Nanobody mutations against a chemokine interleukin-8-like protein

The target was a chemokine interleukin-8-like domain-containing protein from Clupeocephala, possibly a single domain of it.

Target sequence: MSLRSVGVELPCRCIETESKRIGRHIERVELIPANSHCEDTEIIATLKKTGQEVCLDPNAPWVKNMINHFIAK

Starting nanobody (both chains numbered sequentially): QVQLVESGGGLVQAGGSLRLSCAASGRTSSIRIMGWFRQAPGKERESVAAIILGGGITHYADSVKGRFTISRDNSKNTVYLQMNSLKPEDTAVYYCAALTSRTITLDDNEFYWGQGTQVTVSS

Predicted complex (target, then binder):
Amino acid sequence: MSLRSVGVELPCRCIETESKRIGRHIERVELIPANSHCEDTEIIATLKKTGQEVCLDPNAPWVKNMINHFIAK
Amino acid sequence: QVQLVESGGGLVQAGGSLRLSCAASGRTSSIRIMGWFRQAPGKERESVAAIILGGGITHYADSVKGRFTISRDNSKNTVYLQMNSLKPEDTAVYYCAALTSRTITLDDNEFYWGQGTQVTVSS
């Protein structure tokens, strides 16, 4: 994931999403609802070991299952 | 500072349908996820369905998949649970819940809860 640092409003924060099933490596996720700058819902995960941010595909079945696991706890 | 009001529960025969509604009020701009939980007598509360606001992304418990549909009305901050092909096993108190945290963690997520609405499915 790449973030722009200039003062220009960004259409979306995510350029590409992670294709690998990395759910067990994720510490937390941020949910950014669709808005005037990005019509897509964005899911940004933070990895346990590195703190790296990775974009997730909201429509991927493993992503949906992971989020439901977090919610159900 | 979010209030949730459920409606639509009641008594229905097996095979029938009900539609639950949950209207959110208060600081609704902070809501990230809305969903439905249920608790039957003698059982732990379980997740039934959830919807991520803004994108319409949904999740369902295996026991209700294909029979229940969660949806929302963006203009009213209201979510619905359409329950079709109801079974006696669906008898429970159904609670609407809203998650306002921007970040969801493995350990600590806080939900706002409605008062619950009774759904009873007779044989």

All structures and binding outcomes here were computed, and none was checked by experiment.

Step 1. Two mutations went into the binder's CDR3: valine in place of Ile104 and valine in place of Phe111. The starting design had no reliable pose, so neither original residue had known contacts. The variant scored below it and could not be placed reliably either, leaving no structural explanation. The starting design remained the incumbent.

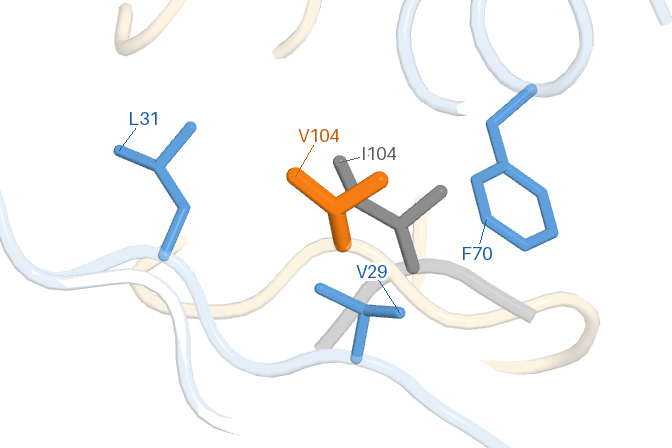
Valine in place of Ile104 near target Val29, Leu31 and Phe70, with the old side chain gray, the new one orange and target residues blue. In every panel, a dashed line is a polar contact in that particular model; the text goes by what most predictions agree on, which may be fewer bonds.

Step 2. CDR1 received valine in place of Ile33, whose contacts were likewise unknown. Predicted affinity was about the same. Removing one methylene group left the pose uncertain, and the mutation was not kept.

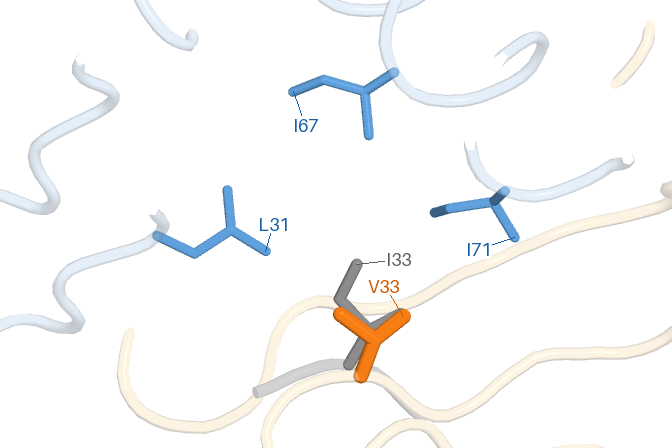
Valine in place of Ile33, with target Leu31, Ile67 and Ile71.

Step 3. Phenylalanine went in place of Leu106, a CDR3 residue with no established partner. The variant scored level with the incumbent. The larger, aromatic side chain brought no dependable pose, and leucine stayed.

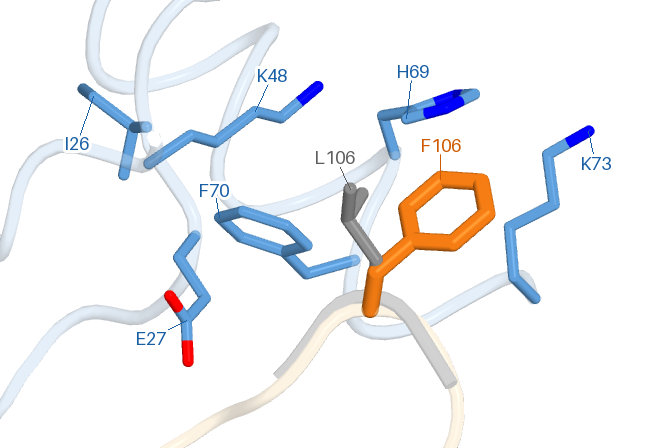
Phenylalanine in place of Leu106, with target residues including Glu27, Phe70 and Lys73.

Step 4. In CDR2, glutamate was tried in place of Ile57, also without known contacts. Predicted affinity decreased, and the mutation was dropped. Trading a hydrophobic side chain for a charge may have cost some packing, but there was no trustworthy pose to show it.

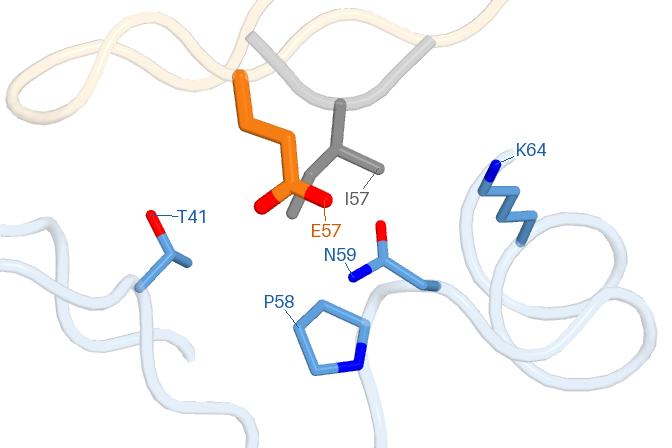
Glutamate in place of Ile57, with target Thr41, Pro58, Asn59 and Lys64.

Step 5. Another CDR2 mutation put phenylalanine in place of Leu53, which had no assigned contacts. Predicted binding was essentially unchanged. The new ring only grazed the target's Pro33, probably too lightly to matter, and the incumbent stood.

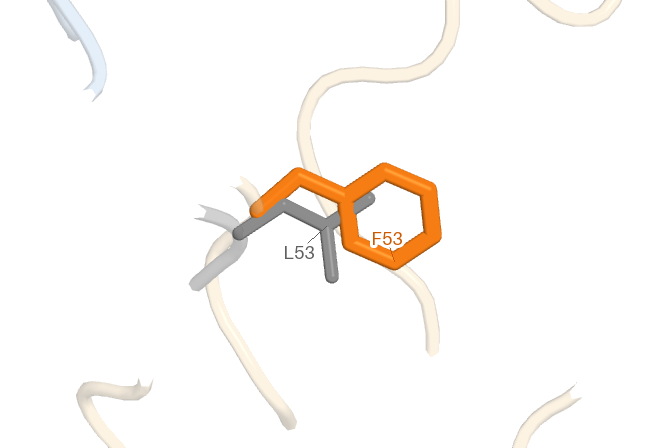
Phenylalanine in place of Leu53, with no target residue near enough to be drawn.

Step 6. This step combined tyrosine in place of Arg32 in CDR1 with arginine in place of Thr105 in CDR3, neither original residue having known partners. The modelled interface improved, and the variant became the incumbent, now with a credible pose. Tyr32 lay against the target's Pro33, a common pairing of aromatic and proline rings. Arg105 packed against the target's Arg28 despite their like charges. The tyrosine contact was easier to rationalize, but neither mutation was tested alone.

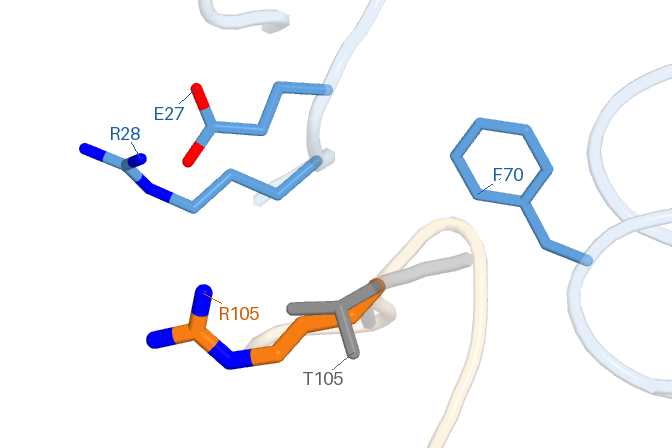
Arginine in place of Thr105, with target Glu27, Arg28 and Phe70.

Step 7. CDR3 received threonine in place of Ile104 and isoleucine in place of Phe111. Ile104 had made a backbone hydrogen bond with the target's Val29 and packed against Val29, Leu31 and Phe70, while Phe111 rested on the target's Ile71. The variant was predicted to bind far worse, lost its reliable pose and was discarded. A hydroxyl in that hydrophobic patch was a plausible cause, though the branched residue at 111 could also have contributed.

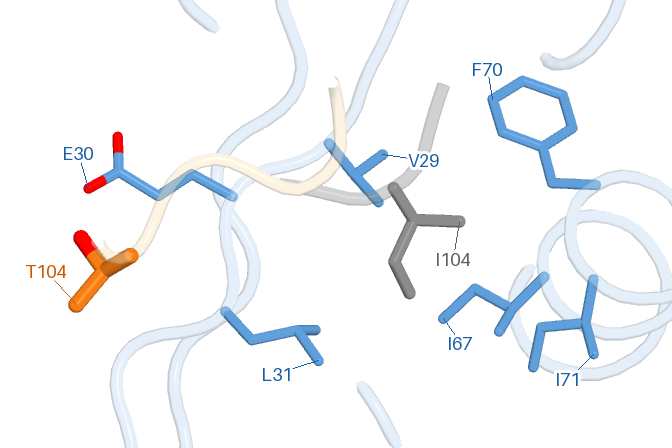
Threonine in place of Ile104, overlaid on the incumbent's pose, with target residues including Val29, Leu31 and Phe70.

Step 8. Serine went in place of Arg102 in CDR3. The arginine had packed against the target's Glu30, formed a salt bridge with it, and shared a backbone hydrogen bond with the target's Leu31. Predicted affinity increased, and the serine was carried forward. Ser102 kept the backbone bond and hydrogen-bonded to Glu30, as the binder's Thr103 now did too. Two short hydroxyl side chains apparently served this carboxylate better than one long, flexible cation.

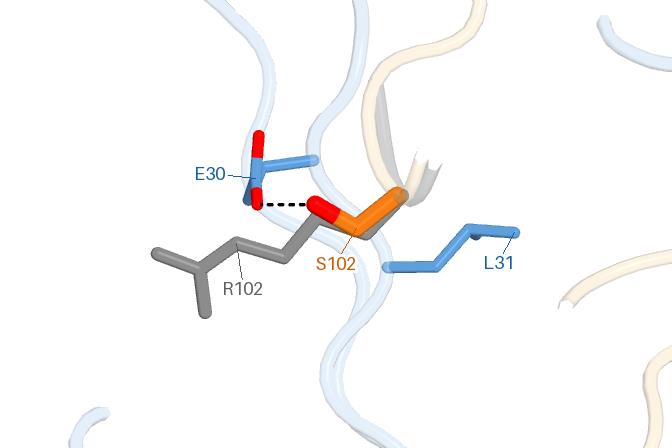
Serine in place of Arg102, with target Glu30 and Leu31.

Step 9. Glycine was tried in place of Thr103, the CDR3 residue that packed against the target's Arg28 and hydrogen-bonded to Glu30. The modelled interface deteriorated sharply, and no dependable pose remained. Glycine could supply neither side-chain contact and probably also loosened a stretch of loop that paired with the target's backbone. Threonine stayed.

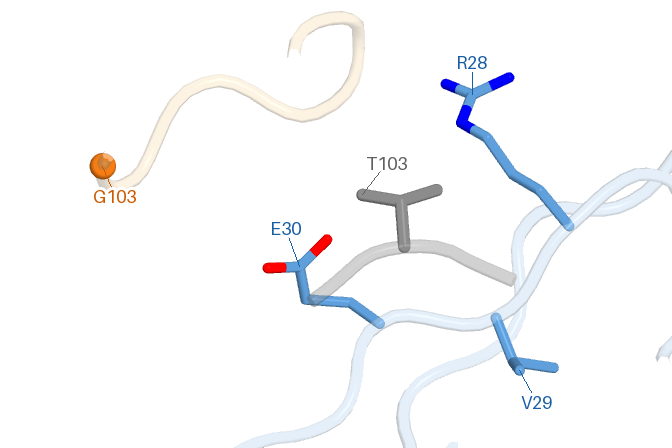
Glycine in place of Thr103, overlaid on the incumbent's pose, with target Arg28, Val29 and Glu30.

Step 10. Valine in place of Ile33 was tried again, in a design where this CDR1 isoleucine packed against the target's Leu31 and Ile71. The variant scored above the incumbent and replaced it. Val33 only brushed those two residues, so added contact did not explain the gain, although relief of crowding might have. The same mutation had been neutral in step 2, suggesting that its value depended on the surrounding interface.

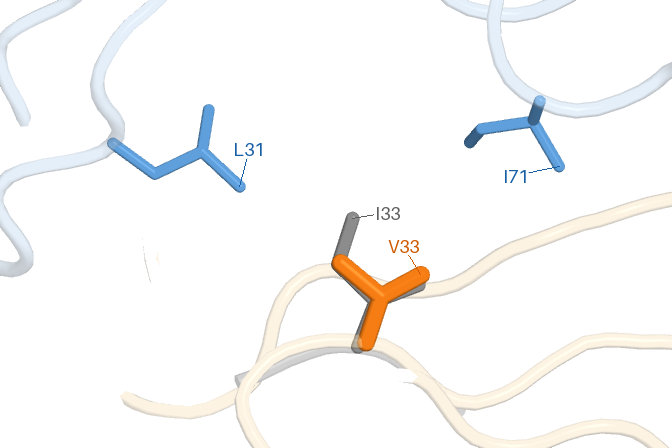
Valine in place of Ile33, with target Leu31 and Ile71.

Step 11. The mutation was aspartate in place of Ser102, which hydrogen-bonded to the side chain of the target's Glu30 and the backbone of Leu31. Predicted affinity was far lower, the pose became uncertain, and serine was retained. Arginine and serine could both donate hydrogen bonds to Glu30, whereas aspartate presumably set one negative charge against another.

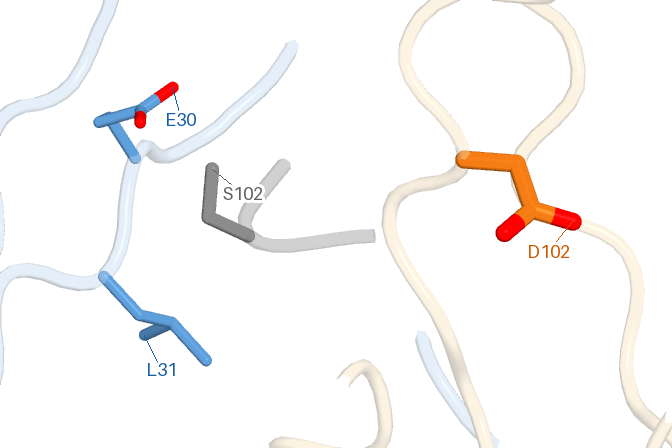
Aspartate in place of Ser102, overlaid on the incumbent's pose, with target Glu30 and Leu31.

Step 12. Proline went in place of Ile104, which shared a backbone hydrogen bond with the target's Val29 and packed against Val29, Leu31, Phe70 and Ile71. The variant scored far below the incumbent, had no reliable pose and was set aside. Proline lacks the amide hydrogen used in strand pairing, and its ring probably could not fill the same hydrophobic space. Valine and threonine, tried earlier alongside other mutations, also offered less nonpolar bulk than isoleucine.

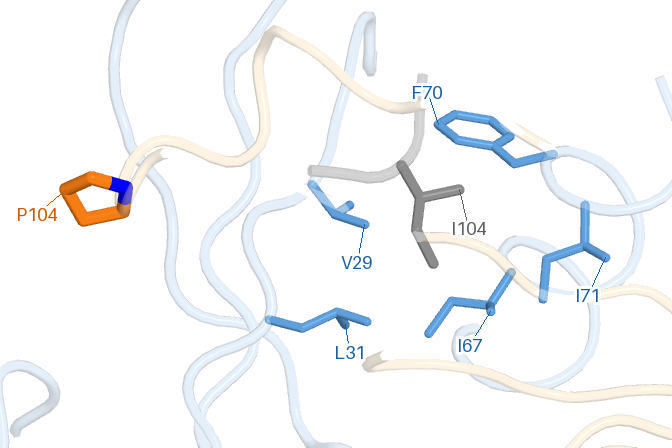
Proline in place of Ile104, overlaid on the incumbent's pose, with target residues including Val29, Leu31, Phe70 and Ile71.

Step 13. CDR3 received alanine in place of Leu106, which had a backbone hydrogen bond to the target's Glu27 and leaned on Phe70. This design was predicted to bind better and became the incumbent. Ala106 kept both contacts and also packed against Glu27. In the binder, Ala50 picked up contact with the target's Ile71 while Phe37 lost it. The small side chain may have let the loop settle closer. Phenylalanine had made no difference here in step 3, though that design lacked a reliable pose.

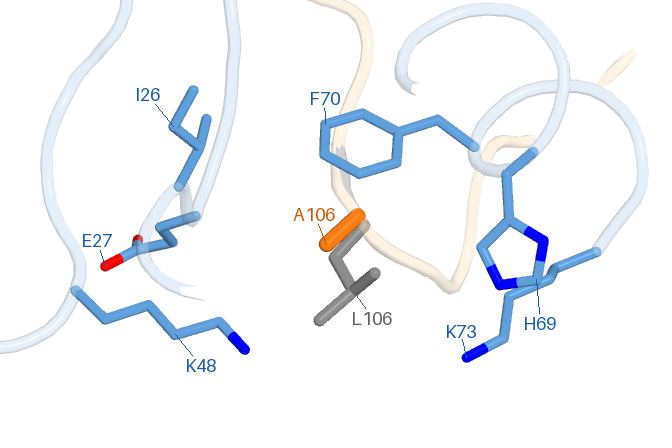
Alanine in place of Leu106, with target residues including Glu27, Phe70 and Lys73.

Step 14. Two CDR3 mutations came together: methionine in place of Arg105 and leucine in place of Asn109. Arg105 had lain against the target's like-charged Arg28, and Asn109 had hydrogen-bonded to the backbone of the target's Phe70. Predicted affinity decreased steeply, and the pair was rejected. No credible pose survived, even with the apparent repulsion removed. Leucine could not replace the asparagine's hydrogen bond, which may have mattered, but the two effects could not be separated.

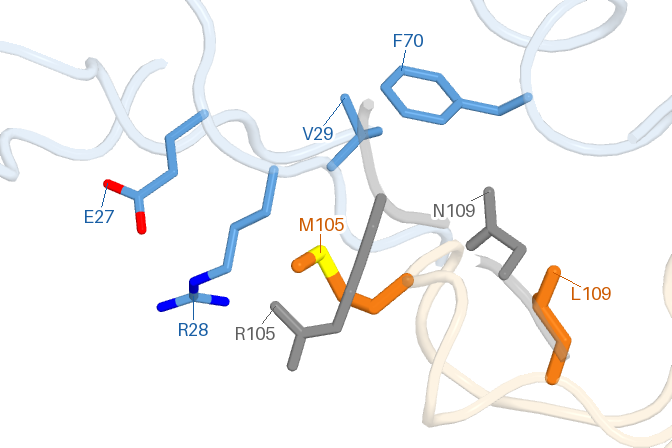
Methionine in place of Arg105 and leucine in place of Asn109, with target Glu27, Arg28, Val29 and Phe70.

Step 15. Histidine went in place of Ile52 in CDR2, and lysine in place of Thr103 in CDR3. Ile52 had packed against the target's Leu31 and Ile71, while Thr103 touched Arg28 and hydrogen-bonded to Glu30. The variant scored far below the incumbent, could not be placed reliably and was not kept. Either mutation could have been responsible, since histidine brought a polar ring to a hydrophobic surface and lysine brought a long, positive side chain next to Arg28.

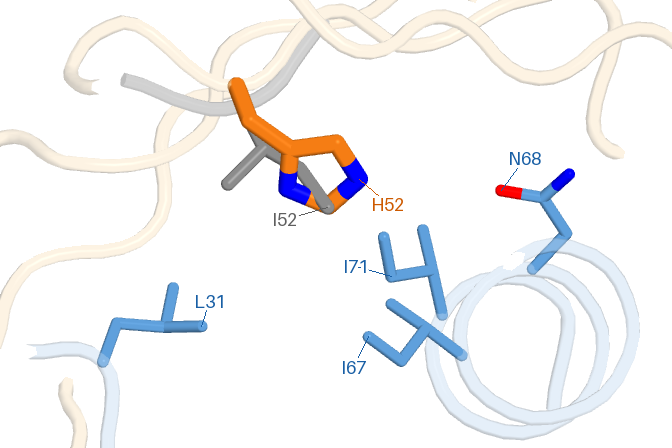
Histidine in place of Ile52, overlaid on the incumbent's pose, with target Leu31, Ile67, Asn68 and Ile71.

Step 16. This step paired glycine in place of Ser102 with arginine in place of Phe111. The serine had bonded to the target's Glu30 and Leu31, and the phenylalanine had packed against Ile71. The modelled interface deteriorated greatly, so the incumbent stayed. Gly102 kept only the backbone bond to Leu31. Arg111 hydrogen-bonded to the backbone of the target's Ile71 and Lys73, and the binder's Arg105 gained a salt bridge with the target's Glu27. These new polar contacts apparently did not make up for losing the serine hydroxyl and the hydrophobic packing together.

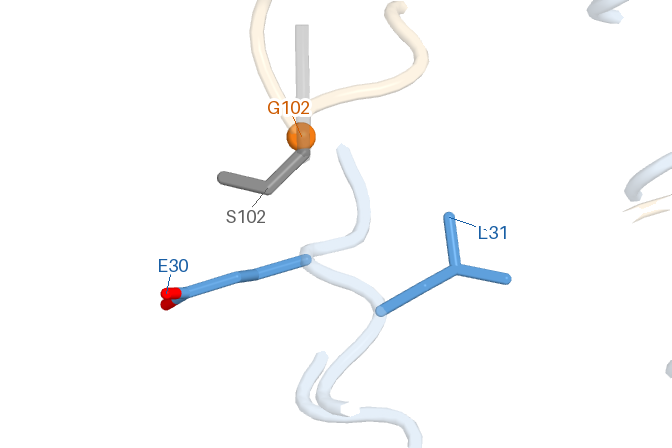
Glycine in place of Ser102, with target Glu30 and Leu31.

Step 17. Arginine was tried in place of Ile52, the CDR2 residue resting on the target's Leu31 and Ile71. The variant was predicted to bind much worse, lacked a dependable pose and was dropped. Burying a long, charged side chain against two aliphatic residues was probably costly. This fitted the histidine result in step 15, and here the loss could be assigned to position 52 alone.

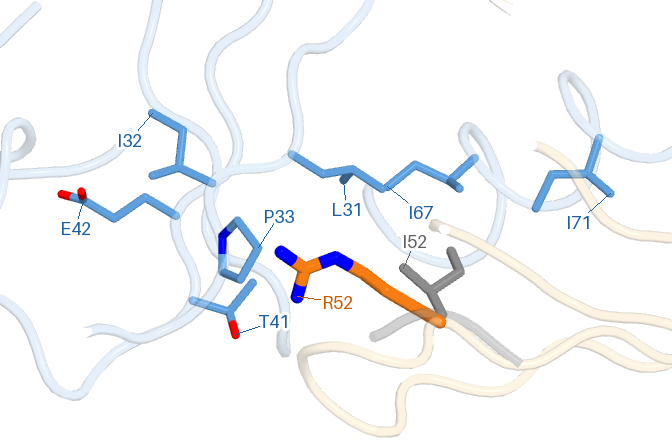
Arginine in place of Ile52, overlaid on the incumbent's pose, with target residues including Leu31, Glu42 and Ile71.

Step 18. Leucine went in place of Phe111, which packed against the target's Ile71. Predicted affinity was higher, and the mutation was kept. Leu111 held the same contact while its neighbours rearranged. The binder's Val33 now packed against Ile71 and its Phe37 against the target's Ala72, while Ala50 lost Ile71. Framework Ser47 gave up Ala72 and took over a hydrogen bond to the target's Asn68 from the binder's His59. A smaller hydrophobe may have seated the target's helix more comfortably. Valine and isoleucine had been tried here only alongside mutations at 104, so their own effects stayed unknown.

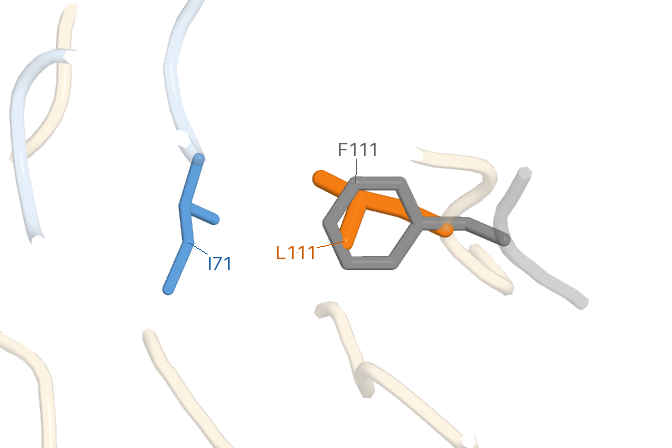
Leucine in place of Phe111, with target Ile71.

The design from step 18 was the best overall, scoring far above the start and with a confidently modelled interface. It carried Tyr32, Val33, Ser102, Arg105, Ala106 and Leu111.

Final sequence: QVQLVESGGGLVQAGGSLRLSCAASGRTSSIYVMGWFRQAPGKERESVAAIILGGGITHYADSVKGRFTISRDNSKNTVYLQMNSLKPEDTAVYYCAALTSSTIRADDNELYWGQGTQVTVSS

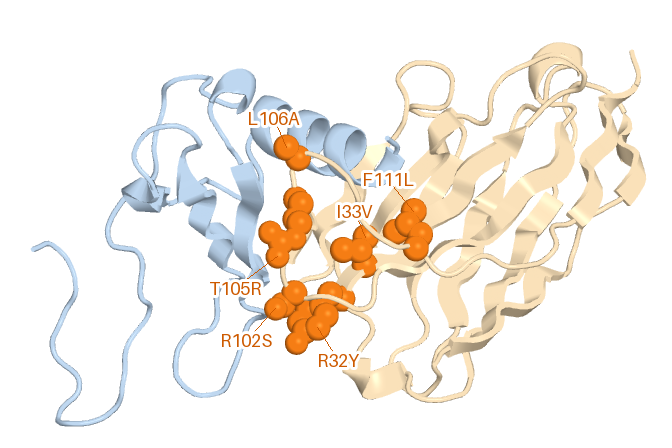
The whole final complex, with the target pale blue, the binder pale orange and side chains that differ from the start as orange spheres.

The predictions favored a CDR3 that paired with the target's strand, through backbone bonds from binder positions 102, 104 and 106 to Leu31, Val29 and Glu27. Small hydroxyl side chains at 102 and 103 suited the target's Glu30, and alanine did better than leucine at 106. Isoleucine was preferred at 104, where it met the target's Val29, Leu31, Phe70 and Ile71. Around that hydrophobic patch, moderately sized aliphatic residues did best: Val33, Ile52 and Leu111.

In the final model, the binder's Tyr32 covered the target's Pro33, and its Ile57 packed against Thr41, Pro58 and Lys64. The binder's Ser47, Thr58, His59 and Asn109 hydrogen-bonded along the target's helix, though none was tested alone. Arg105 remained close to the target's Arg28, and its own value was unresolved.

The predictions argued against an acid at 102 or 57, glycine at 103, proline at 104 and arginine at 52. They also favored fit over size, since every successful single mutation made a side chain smaller while keeping the character needed for its contacts.